Target, an antitoxin Xre/MbcA/ParS-like toxin-binding domain-containing protein (possibly one domain of it): MNGQPINDQAWAAIRTEFTLPTLQQVRRRLSELMEDPEPVMRQLVRVFIDDGTFCPGFQFLPGGQLHPQVIELFGHALELDIPHNYFTLWMVTPSRALAGDRPVDHLKGDPAPLLRALESYRWR
Starting antibody Fv, heavy chain then light chain: VH: EVQLVESGGGLVQPGGSLRLSCAASGFKFSLFKMHWVRQAPGKGLEWVASIDPKEDKTYYADSVKGRFTISADTSKNTAYLQMNSLRAEDTAVYYCARDIPFVFGPDTIEYWGQGTLVTVSS VL: DIQMTQSPSSLSASVGDRVTITCRASQSINRYLAWYQQKPGKAPKLLIYSADYLQSGVPSRFSGSRSGTDFTLTISSLQPEDFATYYCQQYVNYTYTFGQGTKVEIK

Predicted complex (target, then binder):
């Protein structure tokens, strides 16, 4: 069922729990927090909703640092040809590979279970 | 290194006034919210006031509204708490604090000073 | 106003024990909950933010969890330096509220 269209309720849920700022909002905020936002801007996980580009909030740490496990998982997702929107959905969707937990709730420990769960993800 | 040093505490009579200062260093003062949190002897923590110097906004706990005023002087990297019409229940250690700089979402406190004691007693 | 009900008020435990402190919010606060440690005569120290994110420099024996409006701080193996009072705090809006605190005493 991983190839189904992502509905508006999924994005609303992400916005409520984690925030879902626009790319412009992120650039403005990072410019307040650091001298040069461009290295961080280049690494952002982005989603494309209608005519906008948004950045899921679960990737941000204080001071504008990006969560290293999120960025590692995203890099791996790109190697697996997983689209940005489906990677973000996977992060917040309960997974059988994680015993019913969401990937976003596993960011504190060993990344290997998350990487294995991502490799088993069938987004098509 | 982030440092917050409170001063101005002391003994004051009920109905009196006192001004607390919080000298900040080790960060760009104008970019952070500052807070005052107090702790009565033997009691828990109670938030008192906050200031966002970038947006020039202030917030107060109901217990101090109309009596206390938080302010900041960014040229001196200093936050202030003007306390008027003091009551015995205002007796506490007053901590100055700085927020955690989240990218988005609400902020909370990361760094605390060591506090200054205010005693309101006849 | 959002009330934070913390339990227990105090506990005594031995070095090596697993300690659990709970905090309940009177309404939804999303994940915007922090835990602070305060040792006698010292200012509070941030341990955990966003319910379960460990602050830099805090030992990994500390962890947080969330279930709805119920939040838990766990110390997996209590150490002598963990003698302190612990506070939860909501920050979902501009009016911060602390729990009443939990004093942890080492036997």
């Amino acid at each position: 069922m991983n190839g189904q269209p992502i509905n508006d309720q999924a994005w609303a849920a992400i916005r409520t729990e984690f925030t879902l700022p626009t790319l412009q909002q992120v650039r403005r905020r990072l410019s307040e927090l650091m001298e040069d936002p461009e290295p961080v801007m280049r690494q952002l996980v982005r989603v494309f909703i209608d005519d906008g580009t948004f950045c899921p909030g679960f990737q941000f740490l204080p001071g504008g640092q990006l969560h290293p496990q999120v960025i590692e998982l995203f890099g791996h997702a790109l190697e697996l040809d997983i689209p940005h929107n489906y990677f973000t959905l996977w992060m917040v969707t309960p997974s059988r590979a994680l015993a019913g937990d969401r990937p976003v709730d596993h960011l504190k420990g060993d990344p290997a279970p998350l990487l294995r769960a991502l490799e088993s993800y069938r987004w098509r | 290194e982030v440092q917050l040093v409170e001063s101005g505490g002391g003994l004051v009579q009920p109905g009196g006034s006192l001004r607390l200062s919080c000298a900040a260093s080790g960060f760009k003062f104008s970019l952070f919210k500052m807070h005052w949190v107090r702790q009565a002897p033997g009691k828990g923590l109670e938030w008192v006031a906050s200031i966002d110097p970038k947006e020039d906004k202030t917030y107060y706990a109901d217990s101090v509204k109309g009596r206390f005023t938080i302010s900041a002087d960014t040229s001196k990297n200093t936050a202030y708490l003007q306390m008027n019409s003091l009551r015995a229940e205002d007796t506490a250690v007053y901590y100055c604090a700085r927020d955690i700089p989240f990218v988005f979402g609400p902020d909370t406190i990361e760094y605390w000073g060591q506090g200054t004691l205010v005693t309101v007693s006849s | 106003d959002i009330q934070m009900t913390q339990s227990p008020s105090s506990l005594s435990a031995s070095v090596g024990d697993r300690v659990t402190i709970t905090c309940r919010a009177s309404q939804s606060i999303n994940r915007y909950l922090a835990w602070y440690q305060q040792k006698p005569g010292k200012a509070p120290k941030l341990l955990i933010y966003s319910a379960d994110y460990l602050q830099s420099g805090v030992p990994s024996r500390f962890s947080g969890s969330r279930s709805g409006t119920d939040f838990t701080l766990t110390i997996s193996s209590l150490q002598p330096e963990d003698f302190a009072t612990y506070y939860c705090q909501q920050y979902v809006n501009y009016t911060y509220t602390f729990g009443q605190g939990t004093k942890v005493e080492i036997k």

Residues are numbered sequentially along each chain. The site on the target combined a helical stretch around Glu17, a second helix carrying Arg29 and Glu32, and a strand running through Phe60 to Pro62. In the starting design, CDR-H3 lay over Arg29, Phe60 and Pro62, while the light chain reached Glu17 and Lys108. Every structure and every change in binding described here was computed; none was measured.

Each mutant was compared with the template, the best design so far.

## Trial 1: heavy-chain Phe102 and Phe104

The changes were heavy-chain Phe102 to Asp and Phe104 to His. Phe102 lay against target Pro62, and its backbone hydrogen-bonded to Arg29. Phe104 nestled among Thr19, Pro21, Gln25, Val26 and Arg29. The mutant scored far below the template, which stayed unchanged. The model gave no reliable placement, so new contacts cannot be read. Probably the more polar side chains were poor substitutes for apolar rings here.

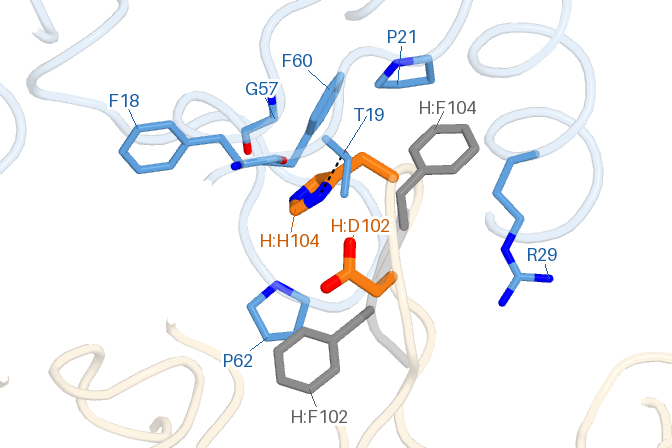
Heavy-chain Phe102 to Asp and Phe104 to His near target Pro21, Arg29 and Pro62, with old side chains gray, new ones orange and target residues blue. Each close-up shows one of several predicted models, with close polar atoms joined by dashes; the discussion ignores those that don't recur across predictions.

## Trial 2: heavy-chain Pro101 and Val103, light-chain Tyr49

Three changes came together: heavy-chain Pro101 to Ser, heavy-chain Val103 to Ile and light-chain Tyr49 to His. Pro101 paired backbone to backbone with target Gly63, Val103 covered Arg29 and Phe60, and Tyr49 rested on Pro62. Computed binding went down sharply, and the template was kept. With no trustworthy pose, the contacts cannot show which change did the harm.

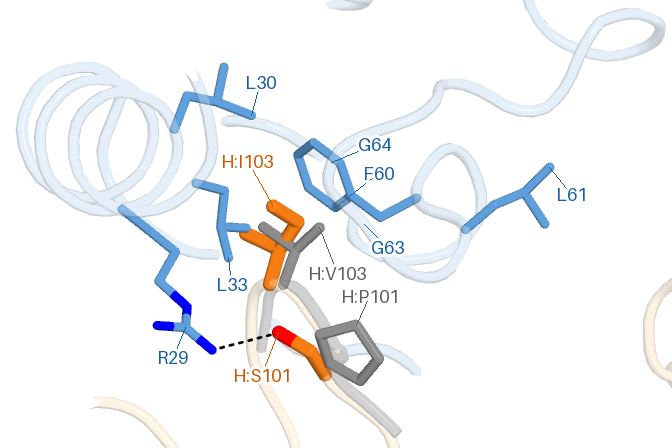
Heavy-chain Pro101 to Ser and Val103 to Ile near target Arg29, Phe60 and Gly63.

## Trial 3: heavy-chain Leu31, light-chain Asn30 and Asp52

This mutant carried heavy-chain Leu31 to Asn, light-chain Asn30 to Ser and light-chain Asp52 to Lys. Leu31 only grazed target Glu32, the Asn30 side chain hydrogen-bonded to the backbone of Thr16, and Asp52 formed a salt bridge with Lys108. The combination was predicted to impair binding severely, so the template stood. The pose was too uncertain to interpret, but Lys52 would probably have set positive charge against Lys108.

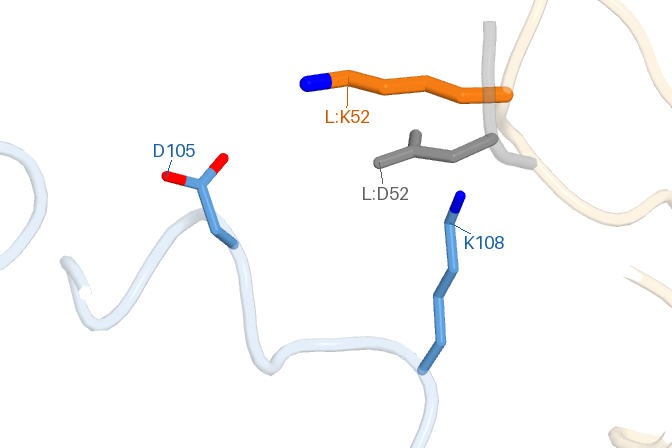
Light-chain Asp52 to Lys near target Asp105 and Lys108.

## Trial 4: heavy-chain Val103 and Gly105

Next came heavy-chain Val103 to Leu with Gly105 to Tyr. Val103 covered target Arg29 and Phe60, and Gly105 just brushed Thr19. Far below the template was where this mutant scored, and neither change was carried forward. Its placement was unreliable; a likely reason is the bulk of Tyr where Gly had no side chain.

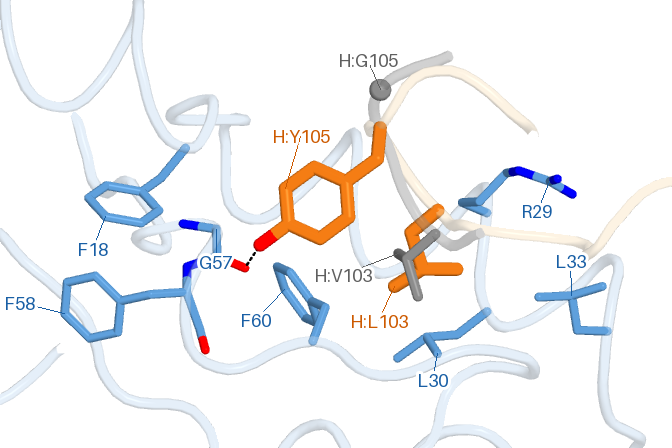
Heavy-chain Val103 to Leu and Gly105 to Tyr near target Arg29, Leu30 and Phe60.

## Trial 5: heavy-chain Leu31 and Phe102

Here heavy-chain Leu31 became Phe and Phe102 became Trp. Leu31 had slight contact with target Glu32, while Phe102 lay on Pro62. Computed binding again went down by a large margin, leaving the template as it was. No new contacts could be assigned with confidence. Both changes added size, which this interface may not have accommodated.

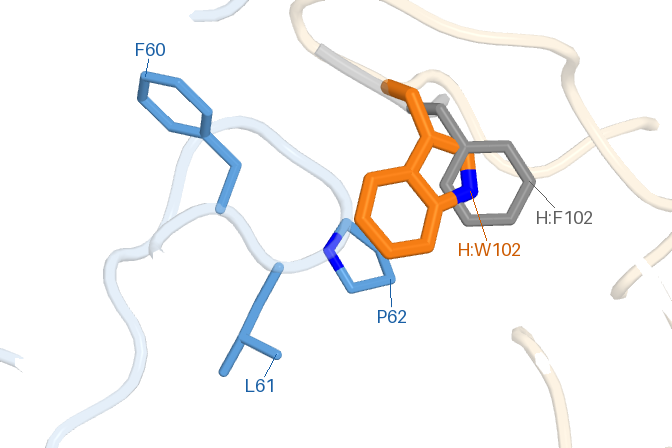
Heavy-chain Phe102 to Trp near target Phe60, Leu61 and Pro62.

## Trial 6: heavy-chain Val103, light-chain Arg31

The pair was heavy-chain Val103 to Glu and light-chain Arg31 to Asn. Val103 sat against target Arg29 and Phe60; Arg31 formed a salt bridge with Glu17 and covered Phe18, though close to the like-charged Arg102. The mutant was predicted to impair binding strongly, and the template remained. Its pose was unclear. A charged Glu was perhaps ill suited to apolar Phe60, despite Arg29 nearby.

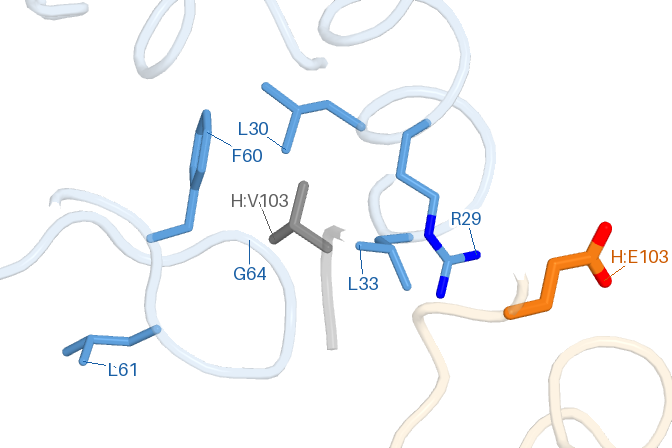
Heavy-chain Val103 to Glu, laid onto the earlier design's pose, near target Arg29, Leu30 and Phe60.

## Trial 7: heavy-chain Leu31 and Val103, light-chain Arg31

Heavy-chain Leu31 to Asp, heavy-chain Val103 to Leu and light-chain Arg31 to Phe were made together. The old residues met target Glu32, Arg29 with Phe60, and Glu17 with Phe18, respectively. Computed binding fell steeply, so none of the three was kept. The model again lacked a dependable pose; Asp31 probably brought negative charge towards Glu32.

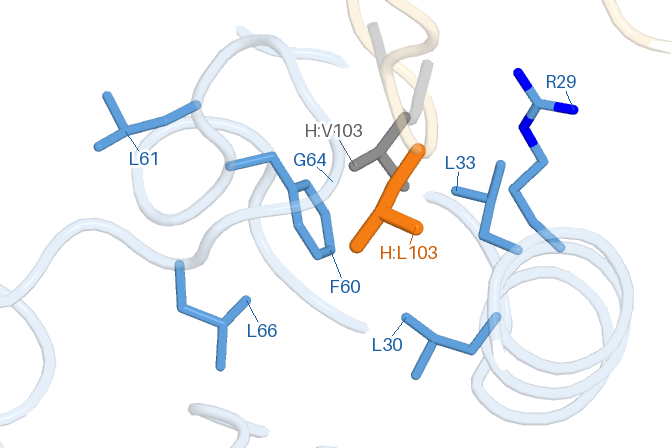
Heavy-chain Val103 to Leu near target Arg29, Leu30 and Phe60.

## Trial 8: light-chain Asn30 and Val92

The changes were light-chain Asn30 to Tyr and Val92 to Arg. The Asn30 side chain hydrogen-bonded to the backbone of target Thr16, while Val92 had no lasting contact. This mutant scored above the template and replaced it, carrying both changes forward. Tyr30 now lay against Glu17, and Arg92 still touched nothing steadily. Light-chain Arg31 lost its salt bridge with Glu17, but the Tyr32 side chain gained a hydrogen bond to that residue's backbone, and Tyr53 gained one to His67. Tyr30's larger surface may have helped.

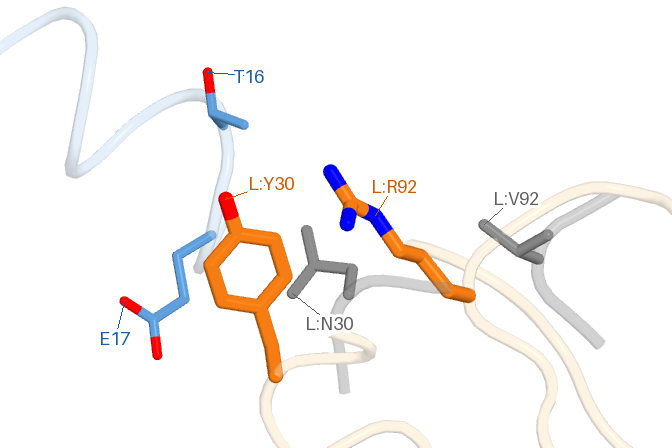
Light-chain Asn30 to Tyr and Val92 to Arg near target Thr16 and Glu17.

## Trial 9: heavy-chain Phe102, light-chain Tyr32 and Tyr53

On the new template, heavy-chain Phe102 became Leu, light-chain Tyr32 became Arg and light-chain Tyr53 became Asp. Phe102 rested on target Pro62, Tyr32 hydrogen-bonded to the backbone of Glu17, and Tyr53 covered Leu61, His67 and Lys108. The mutant scored far lower, and the template held. No confident contacts emerged, though losing Tyr53's broad ring plausibly cost contact.

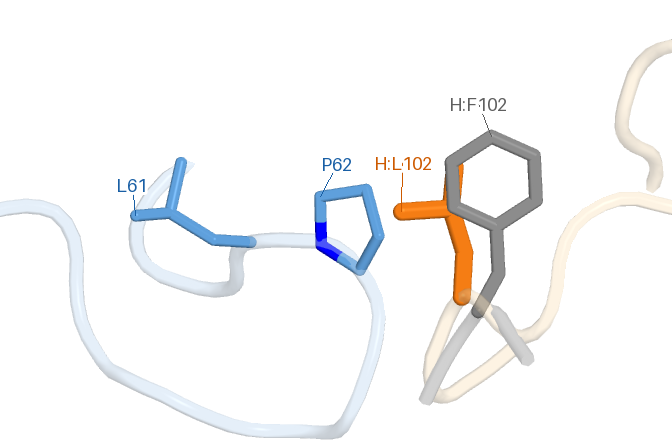
Heavy-chain Phe102 to Leu near target Leu61 and Pro62.

## Trial 10: light-chain Arg31, Asp52 and Tyr53

Light-chain Arg31 to Tyr, Asp52 to Ile and Tyr53 to Ala formed this set. Arg31 now merely skimmed target Asp105, Asp52 lay against Lys108, and Tyr53 spanned Leu61, His67 and Lys108. Binding was predicted to be much impaired; the template was retained. The pose could not be trusted, but Ile52 would have removed the negative charge facing Lys108, a possible cause.

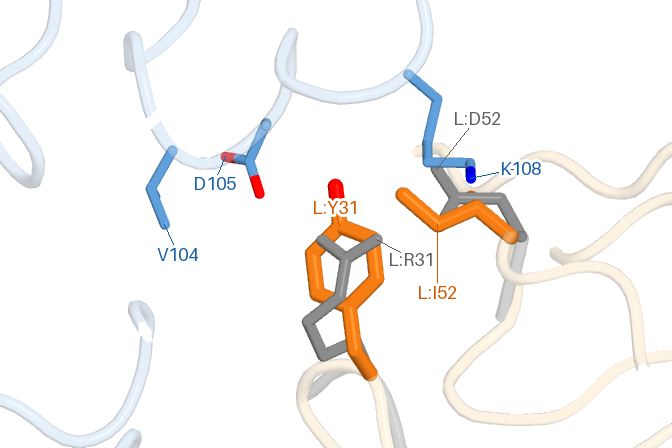
Light-chain Arg31 to Tyr and Asp52 to Ile, laid onto the earlier design's pose, near target Asp105 and Lys108.

## Trial 11: heavy-chain Lys54 and Phe102

Heavy-chain Lys54 to Arg was combined with Phe102 to Met. Lys54 made a salt bridge with target Glu32, and Phe102 covered Pro62 while its backbone bonded to Arg29. Computed binding went up, and both changes entered the template. Met102 kept both of Phe102's contacts. Arg54 lay along Arg29 despite their like charges, and the Glu32 salt bridge was gone, so the contacts do not clearly explain the gain.

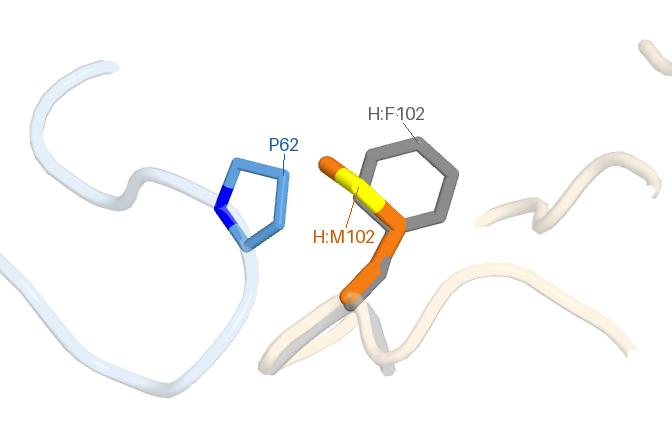
Heavy-chain Phe102 to Met near target Pro62.

## Trial 12: heavy-chain Asp56 and Val103

This mutant had heavy-chain Asp56 to Gly and Val103 to Leu. Asp56 had no steady target contact; Val103 covered target Arg29 and Phe60. Computed binding was about level with the template, which was left unchanged. Leu103 kept its backbone bond to Arg29 and touched Leu30, Phe60 and Gly64. Its longer apolar side chain probably exchanged one set of contacts for another.

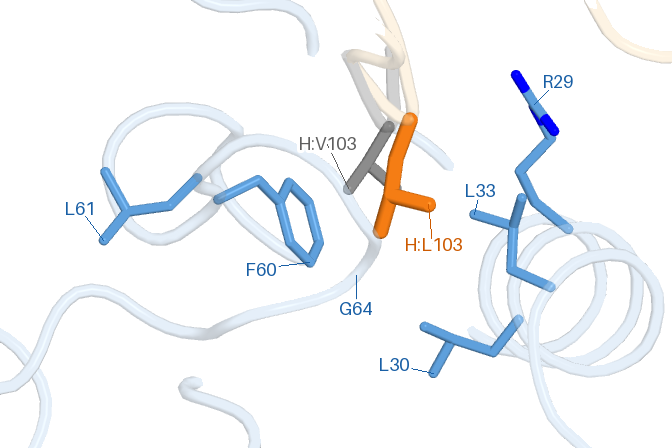
Heavy-chain Val103 to Leu near target Arg29, Leu30 and Phe60.

## Trial 13: heavy-chain Leu31, Pro101 and Val103

Heavy-chain Leu31 to Ile, Pro101 to Leu and Val103 to Leu were tested together. Leu31 sat on target Glu32, Pro101 paired with the Gly63 backbone, and Val103 covered Arg29 and Phe60. The trio was predicted to improve binding and became the template. Ile31 and Leu101 both reached Leu33, and Leu103 touched Arg29, Leu30, Phe60 and Gly64. Elsewhere, heavy-chain Glu55 gained a salt bridge with Arg29. Added apolar contact is a likely contributor, but the three changes cannot be separated.

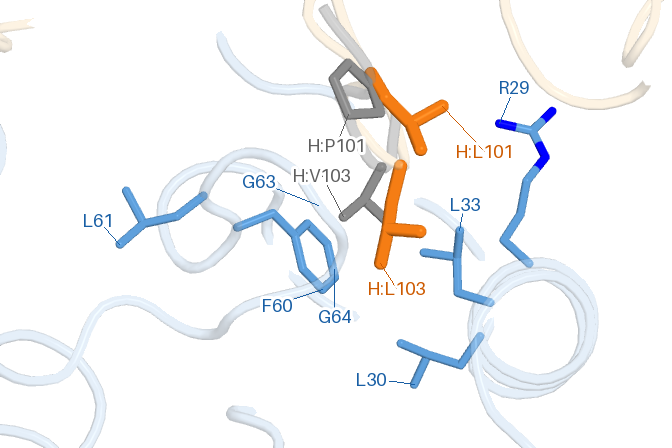
Heavy-chain Pro101 to Leu and Val103 to Leu near target Leu30, Phe60 and Gly63.

## Trial 14: heavy-chain Glu55 and Ile100

Finally, heavy-chain Glu55 became Asp and Ile100 became Met. Glu55 held its salt bridge with target Arg29, and Ile100 lay on Pro62. The mutant scored about the same as the template, so neither change was adopted. Met100 stayed on Pro62, but Asp55 lost Arg29, perhaps because its side chain is shorter. Why the score barely moved is not evident from the contacts.

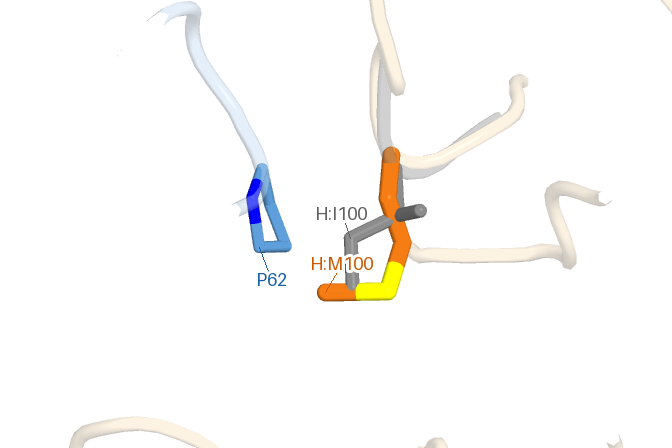
Heavy-chain Ile100 to Met near target Pro62.

The overall best was the trial 13 mutant, with computed binding far above the starting design's.

Final design, heavy chain then light chain: VH: EVQLVESGGGLVQPGGSLRLSCAASGFKFSIFKMHWVRQAPGKGLEWVASIDPREDKTYYADSVKGRFTISADTSKNTAYLQMNSLRAEDTAVYYCARDILMLFGPDTIEYWGQGTLVTVSS VL: DIQMTQSPSSLSASVGDRVTITCRASQSIYRYLAWYQQKPGKAPKLLIYSADYLQSGVPSRFSGSRSGTDFTLTISSLQPEDFATYYCQQYRNYTYTFGQGTKVEIK

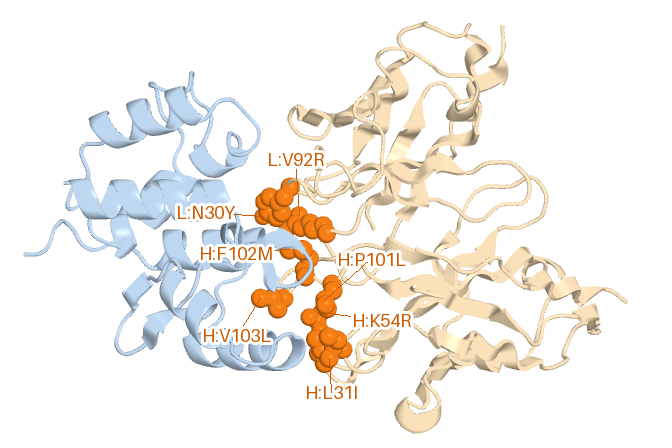
The whole final complex, with the target pale blue, the binder pale orange and the side chains that differ from the start shown as orange spheres.

## What this target wants from a binder

The predictions favored an apolar CDR-H3 across target Arg29, Leu33 and Phe60 to Pro62. Heavy-chain Leu101, Met102 and Leu103 served in the best design, although Leu103 also appeared in mutants that scored poorly. Phe104 is best kept, since its one replacement, His, came with a severe loss. Ile suited heavy-chain position 31 in company; Asn, Phe and Asp there accompanied losses. Glu55 offered charge pairing with Arg29, yet its loss in trial 14 left the score level.

On the light chain, the predictions favored Tyr at 30, 32 and 53 and a negative charge at 52 facing Lys108. Arg31, which paired with Asp105 in the final model, also looks worth keeping. The patterns to avoid are charge or strong polarity within the apolar CDR-H3 contacts, added bulk at heavy-chain 102 or 105, and positive charge at light-chain 52. Because every mutant combined changes, these remain leanings, not proven rules.